# Mutating a nanobody against an ORF6C domain-containing protein

The target is an ORF6C domain-containing protein from an Anaerolineales bacterium.

Target sequence, possibly a single domain: MDSIEQRLSPRESVTPDQASQISQAVKTVAIALGKQTQRSEFGAVYGELYRKFGITSYKLMPASRFKESMQFLTEWYRSLTGSDEIPF

Starting nanobody, numbered sequentially along the chain: QVQLQESGGGLVEAGGSLRLSCLGSGLFDTLYKTGWFRQAPGKEREFVASIYSVDDRTNYADSVKGRFTISRDNAKNTVYLQMSSLKPEDTAVYYCAGKRWGQPPVWGQGTQVTVSS

Here is the predicted structure of the unmutated complex.
Amino acid sequence: MDSIEQRLSPRESVTPDQASQISQAVKTVAIALGKQTQRSEFGAVYGELYRKFGITSYKLMPASRFKESMQFLTEWYRSLTGSDEIPF
Amino acid sequence: QVQLQESGGGLVEAGGSLRLSCLGSGLFDTLYKTGWFRQAPGKEREFVASIYSVDDRTNYADSVKGRFTISRDNAKNTVYLQMSSLKPEDTAVYYCAGKRWGQPPVWGQGTQVTVSS
């Protein structure tokens, strides 16, 4: 048997719940950035995420990189707000 | 769904120590922040401590700084609150909380801590 699936495990993308967390974090970052720039920044934040992770959709984020993606977005948010304060 | 369950509460003398545990199940790895709150009878729930899942950065209420330590064990999906130098005013129900982006916090059921003088 010489299929790619038998020699390489298929890359597993994030689950629907994980994808939802990525998109919600992106929206939160975009709103914070937009307050500083006075314009909509959703495309810019998605674009930077896609460039950093080499993906074309947040739903295609590799499951193995989910934690890294959340770290990236969380650190970005903290840099925009200047505090630890993400409302609990 | 994420579910949180606290344990480790009990009765302890002033000056003593307790360690609370918060065990997460389900989608625990989607929590970007977890923490502890407490509520004494007749009072509002108040913040105690929090920890970020990505870098373990911590925050504490002024009333517990130097006495309480929050920590996280990713392998066990567990967050801990080590309480030392306990005082009667630390008596409360302690709640574990977790935060996901774009959603209200998830709360545990609470564990009673009673500090006798």

Every structure and outcome here is a computed prediction, not a measurement.

## Candidate 1: L27F and D29S

Our calculations indicate that L27F with D29S strongly disfavors complex formation. In the starting CDR1, Leu27 rests against target Asp17, while Asp29 grazes target Gln18 and Phe66. The mutant cannot be placed reliably on the target, and neither mutation can be blamed alone. The starting design remains the current lead.

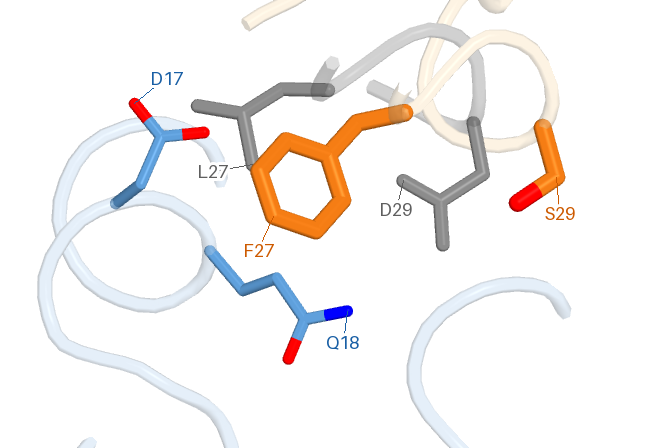
L27F and D29S near target Asp17 and Gln18, with old side chains gray, new ones orange and target residues blue. Throughout, dashed lines are the polar contacts of just the one model drawn; the description keeps to bonds found in a majority of the models.

## Candidate 2: D29T

What D29T does to predicted binding is weaken it greatly. Threonine removes a negative charge and adds a branch near the backbone, and no dependable pose emerges. Asp29's marginal contacts do not explain so large a loss; it may instead help shape CDR1.

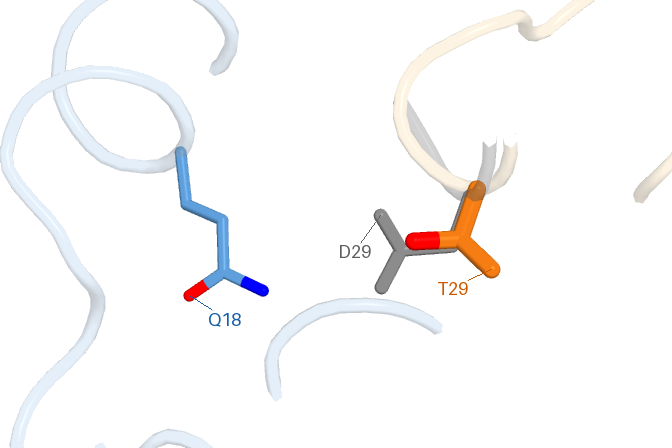
D29T, laid onto the earlier design's pose, beside target Gln18.

## Candidate 3: D55Q and K99L

The computed verdict on D55Q with K99L is detrimental. In the current lead, CDR2's Asp55 forms a salt bridge with target Arg78, and CDR3's Lys99 lies against target Phe88. Neutral glutamine cannot preserve that charge pair, a plausible cost, but the mutant's pose is uncertain and the two effects cannot be separated.

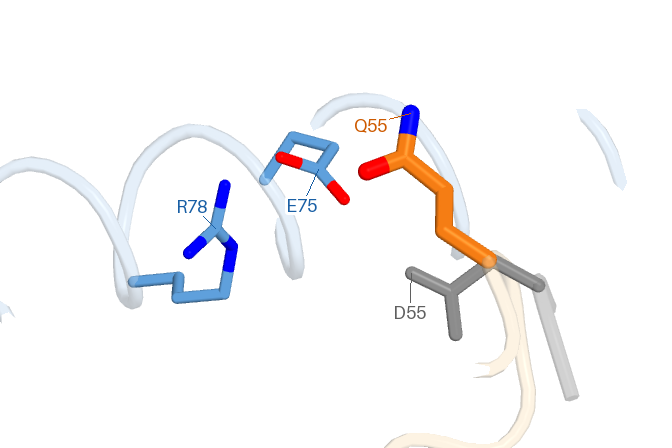
D55Q with target Glu75 and Arg78.

## Candidate 4: R100K and G102R

Modelling indicates that R100K with G102R strongly disfavors association. In CDR3, Arg100 contacts target Gln21, and Gly102 just reaches target Gln24. The variant has no trustworthy pose. Lysine may be a poor substitute for arginine's broad, hydrogen-bonding tip, or replacing the flexible glycine may distort the loop.

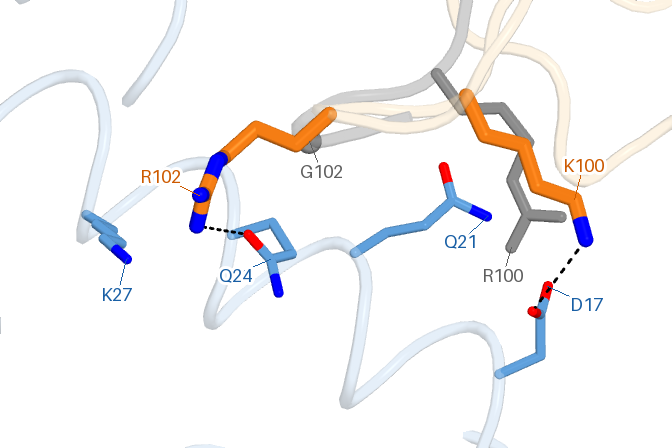
R100K and G102R with target Asp17, Gln21, Gln24 and Lys27.

## Candidate 5: K33E and Y52W

What K33E and Y52W do to predicted binding is strengthen it. In CDR1, Glu33 meets target Pro87, whereas lysine met Phe88. In CDR2, Trp52 keeps tyrosine's contacts with target Thr74 and Arg78 and adds Tyr77, but gives up a hydrogen bond to the target's Asp84 backbone.

Elsewhere, binder Tyr32 reaches target Tyr77, and binder Val54 reaches target Glu75. Target Gln21 gains a hydrogen bond with binder Thr30, while losing its contact with binder Arg100 and its hydrogen bond to the Trp101 backbone. The larger indole may cover the target helix better, though neither mutation is tested alone. Both enter the current lead.

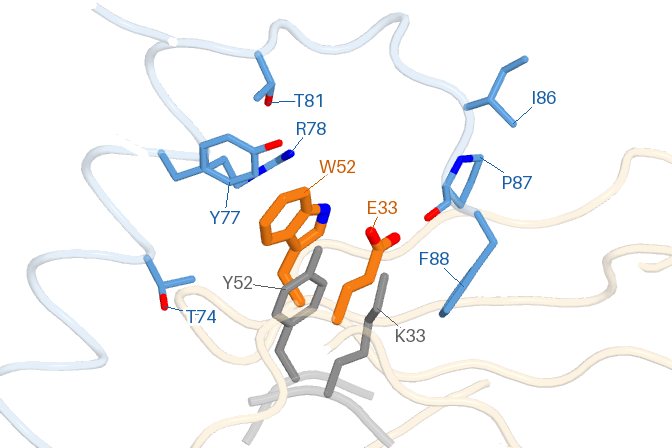
K33E and Y52W with target Thr74, Tyr77, Arg78, Pro87 and Phe88.

## Candidate 6: V54H

V54H is computed to be highly detrimental. Val54 in CDR2 sits against Gln71, Thr74 and Glu75 on a target helix. The larger, more polar histidine may not fit that site, although there is no reliable pose to confirm it.

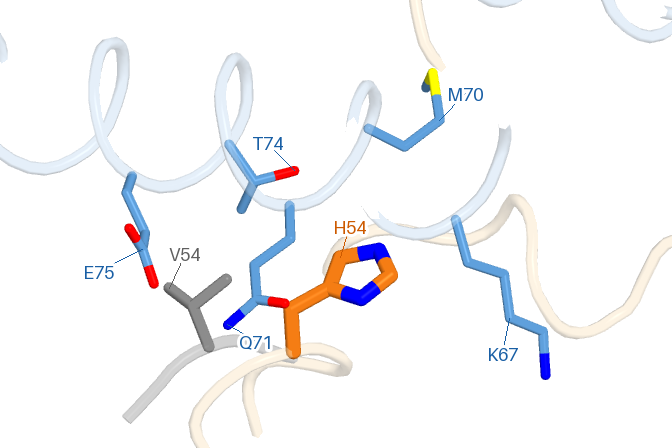
V54H with target Lys67, Met70, Gln71, Thr74 and Glu75.

## Candidate 7: T34P

Our calculations indicate that T34P strongly disfavors the complex. Binder Thr34 only brushes target Phe88, and the proline variant finds no convincing placement. Proline removes a backbone hydrogen-bond donor and restricts the chain, so it may disrupt the strand leaving CDR1.

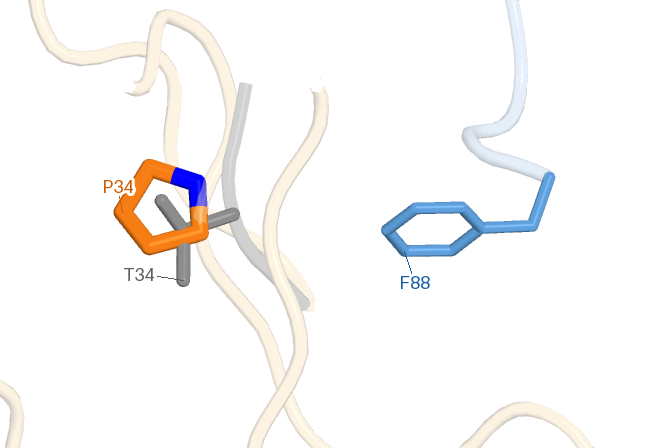
T34P beside target Phe88.

## Candidate 8: E33I

The expected effect of E33I is to strengthen binding. Binder Glu33 contacts only target Pro87, whereas isoleucine reaches both Pro87 and Phe88. A branched hydrocarbon probably suits these nonpolar rings better than a carboxylate does.

Binder Arg100 also gains a salt bridge with target Asp17 and returns to target Gln21, from which binder Thr30 withdraws. Binder Tyr32 shifts from target Tyr77 to Pro87. Ile33 joins Trp52 in the current lead.

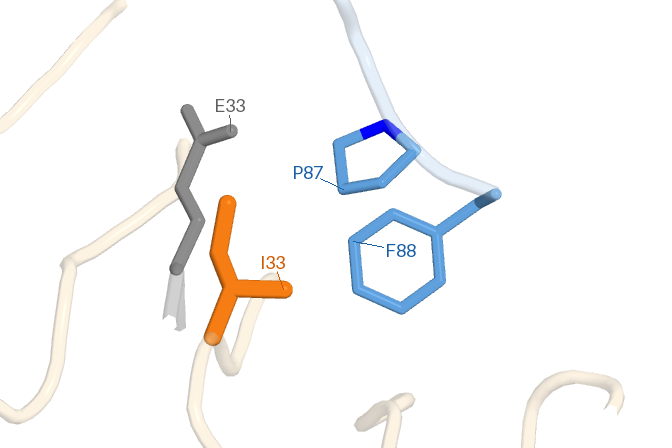
E33I with target Pro87 and Phe88.

## Candidate 9: T30Y and Y32V

The modelled verdict on T30Y with Y32V is detrimental. In CDR1, Thr30 skims the surface, while Tyr30 lies against target Asp17, Gln18, Gln21 and Phe66. However, Val32 loses tyrosine's contact with target Pro87 and scarcely reaches target Thr74. The hydrogen bond from binder Trp101's backbone to target Gln21, present in the current lead, also disappears. These losses may outweigh the added packing.

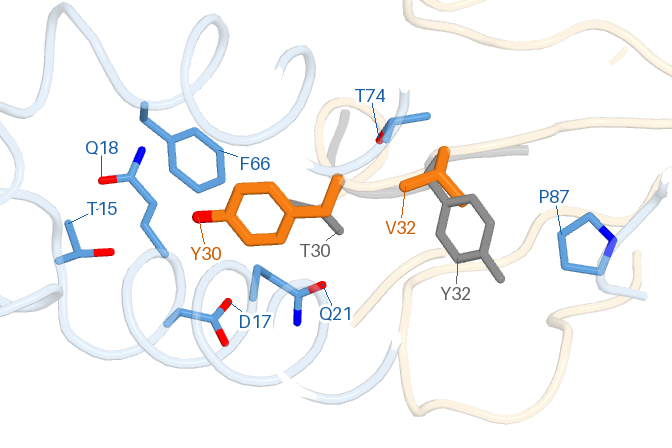
T30Y and Y32V with target Asp17, Gln18, Gln21, Phe66, Thr74 and Pro87.

## Candidate 10: I33T

Calculations indicate that I33T strongly disfavors complex formation. The smaller, polar threonine leaves target Pro87 and Phe88 and holds no consistent contact. Binder Tyr32 also loses target Pro87, and binder Arg100 loses target Asp17 and Gln21. A new salt bridge between binder Lys99 and target Glu85 does not compensate, suggesting that nonpolar packing at position 33 supports the wider interface.

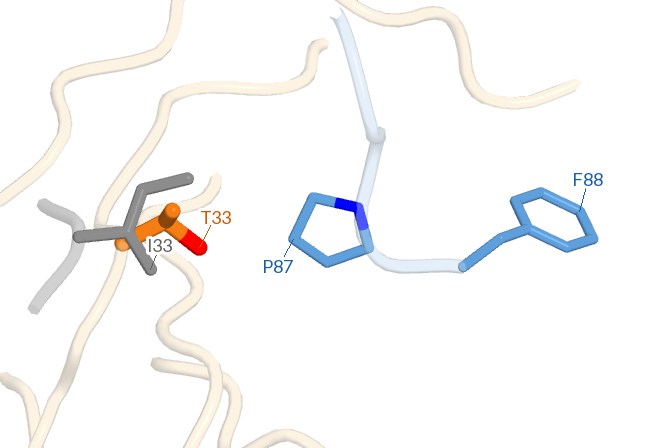
I33T with target Pro87 and Phe88.

## Candidate 11: R100N

What R100N does to modelled binding is weaken it. Asparagine still touches target Gln21 but cannot form arginine's salt bridge with target Asp17, a likely reason for the decline. Binder Leu27 and Thr30 pick up contacts with those target residues, while binder Tyr32 and Trp52 lose target Pro87 and Tyr77, respectively.

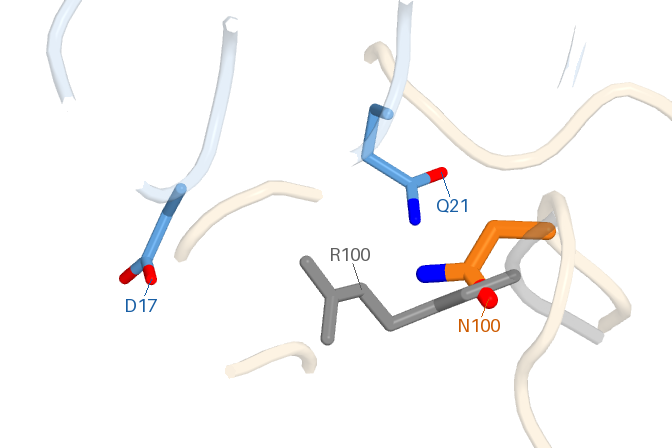
R100N with target Asp17 and Gln21.

## Candidate 12: G98R and R100K

G98R with R100K is computed to be severely detrimental. In CDR3, Arg98 makes only glancing contact with target Phe88, as glycine does. Lys100 keeps the positive charge yet holds neither target Asp17 nor Gln21.

Binder Leu31 gains a backbone hydrogen bond to target Gln21 and contacts with Phe66 and Met70, but binder Tyr32 loses target Pro87, and binder Trp101 loses its hydrogen bond. Charge alone may be insufficient at position 100, although bulk at 98 could equally displace the loop.

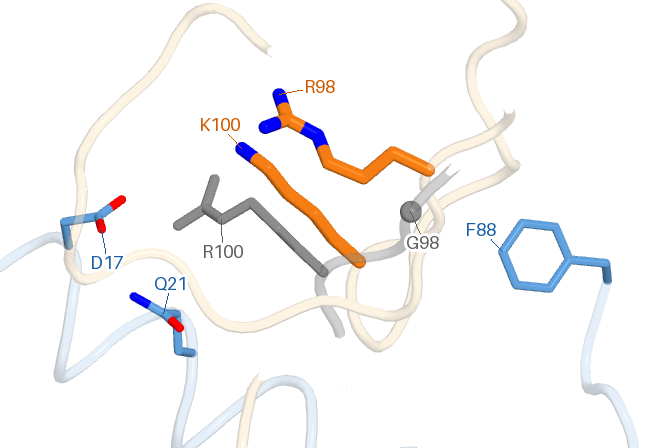
G98R and R100K with target Asp17, Gln21 and Phe88.

## Candidate 13: S50Q

Our calculations indicate that S50Q favors complex formation. Ser50 in CDR2 has no lasting contact with the target. Glutamine hydrogen-bonds to the backbone of target Glu85 and rests against Ile86. Its extra length apparently brings an amide within reach of the target's C-terminal loop while preserving the other contacts. Gln50 joins the current lead.

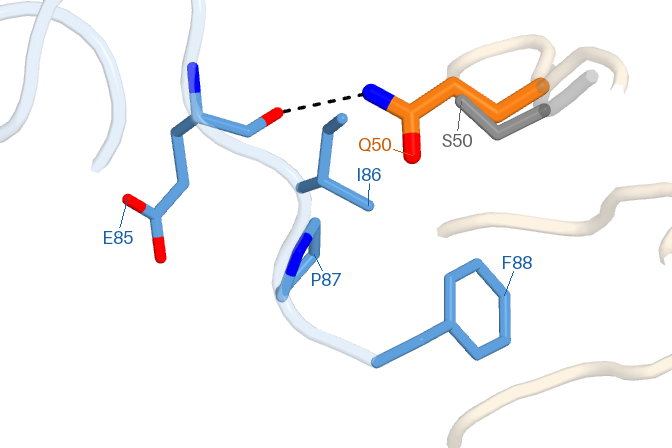
S50Q with target Glu85, Ile86, Pro87 and Phe88.

## Candidate 14: W101F

The predicted effect of W101F is to weaken binding sharply. Trp101 in CDR3 contacts target Gln24, Ala25, Thr28, Thr74 and Tyr77, and its backbone hydrogen-bonds to target Gln21. Phenylalanine keeps those packing partners and adds target Met70, but loses the hydrogen bond. Binder Thr30 also replaces Arg100 against target Gln21. The smaller ring may fill the space between the helices less well and shift CDR3.

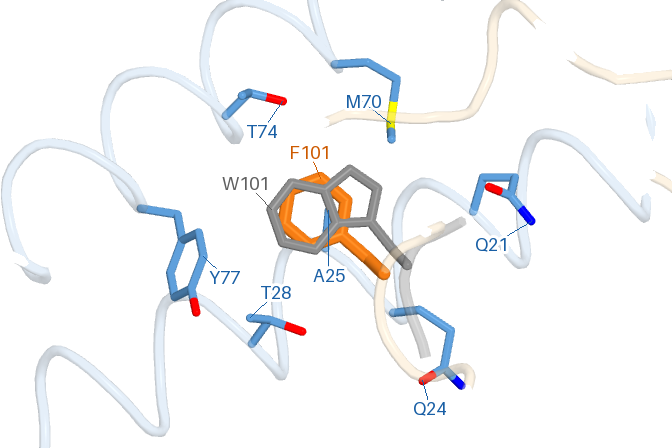
W101F with target Gln21, Gln24, Ala25, Thr28, Met70, Thr74 and Tyr77.

## Candidate 15: G98A

The computed verdict on G98A is detrimental. Either residue merely brushes target Phe88, and binder Trp101 gains a contact with target Met70, so the contacts do not explain the loss. CDR3 may need glycine's small size or backbone freedom here.

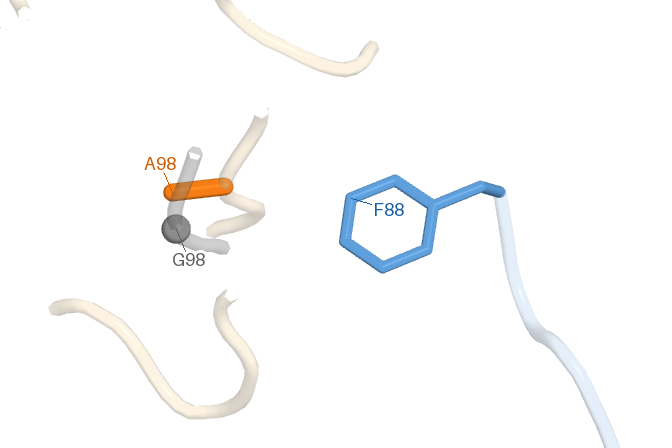
G98A beside target Phe88.

## Candidate 16: I33V

Modelling indicates that I33V is roughly neutral toward complex formation. Valine retains isoleucine's contacts with target Pro87 and Phe88. Since similarly shaped threonine fares much worse, nonpolar character seems to matter more than exact size. The current lead keeps Ile33.

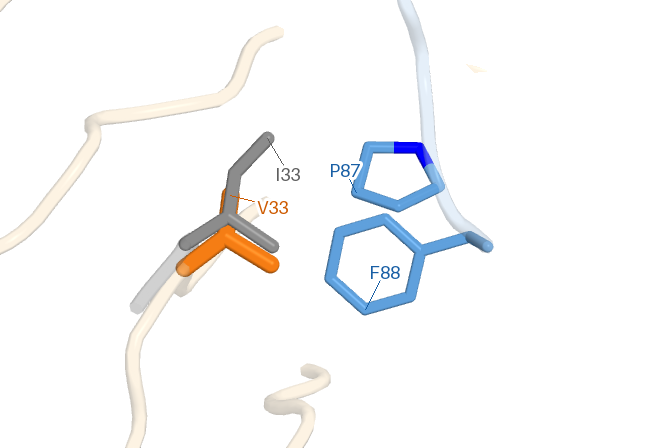
I33V with target Pro87 and Phe88.

## The resulting design

The best design overall carries K33I (by way of glutamate), S50Q and Y52W. It is predicted to bind far better than the starting nanobody, and its interface is modelled with confidence.

Final sequence: QVQLQESGGGLVEAGGSLRLSCLGSGLFDTLYITGWFRQAPGKEREFVAQIWSVDDRTNYADSVKGRFTISRDNAKNTVYLQMSSLKPEDTAVYYCAGKRWGQPPVWGQGTQVTVSS

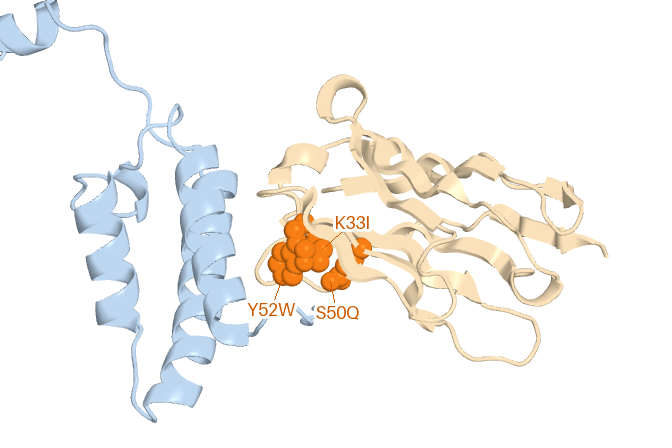
The final complex, with the target pale blue, the binder pale orange and side chains that differ from the start as orange spheres.

## What this target wants from a binder

At the target's C-terminal loop, the predictions favor nonpolar packing supported by hydrogen bonds to the backbone. Isoleucine or valine at binder position 33 covers target Pro87 and Phe88, with binder Tyr32, Phe37, Phe47, Ala97, Lys99 and Pro105 also lining the loop. Binder Gln50 and Asn59 bond to the backbones of target Glu85 and Ser83, respectively.

Along the target's helices, the predictions favor large tryptophan rings at binder positions 101 and, less certainly, 52, with compact valine at 54. They also favor keeping the charge pairs: binder Arg100 with target Asp17 and, on weaker evidence, binder Asp55 with target Arg78.

They argue against a polar residue at binder position 33, histidine at 54, asparagine at 100 and a smaller ring at 101. They also favor retaining binder Asp29, Thr34 and Gly98, where the tested replacements fare poorly even though these residues hardly contact the target.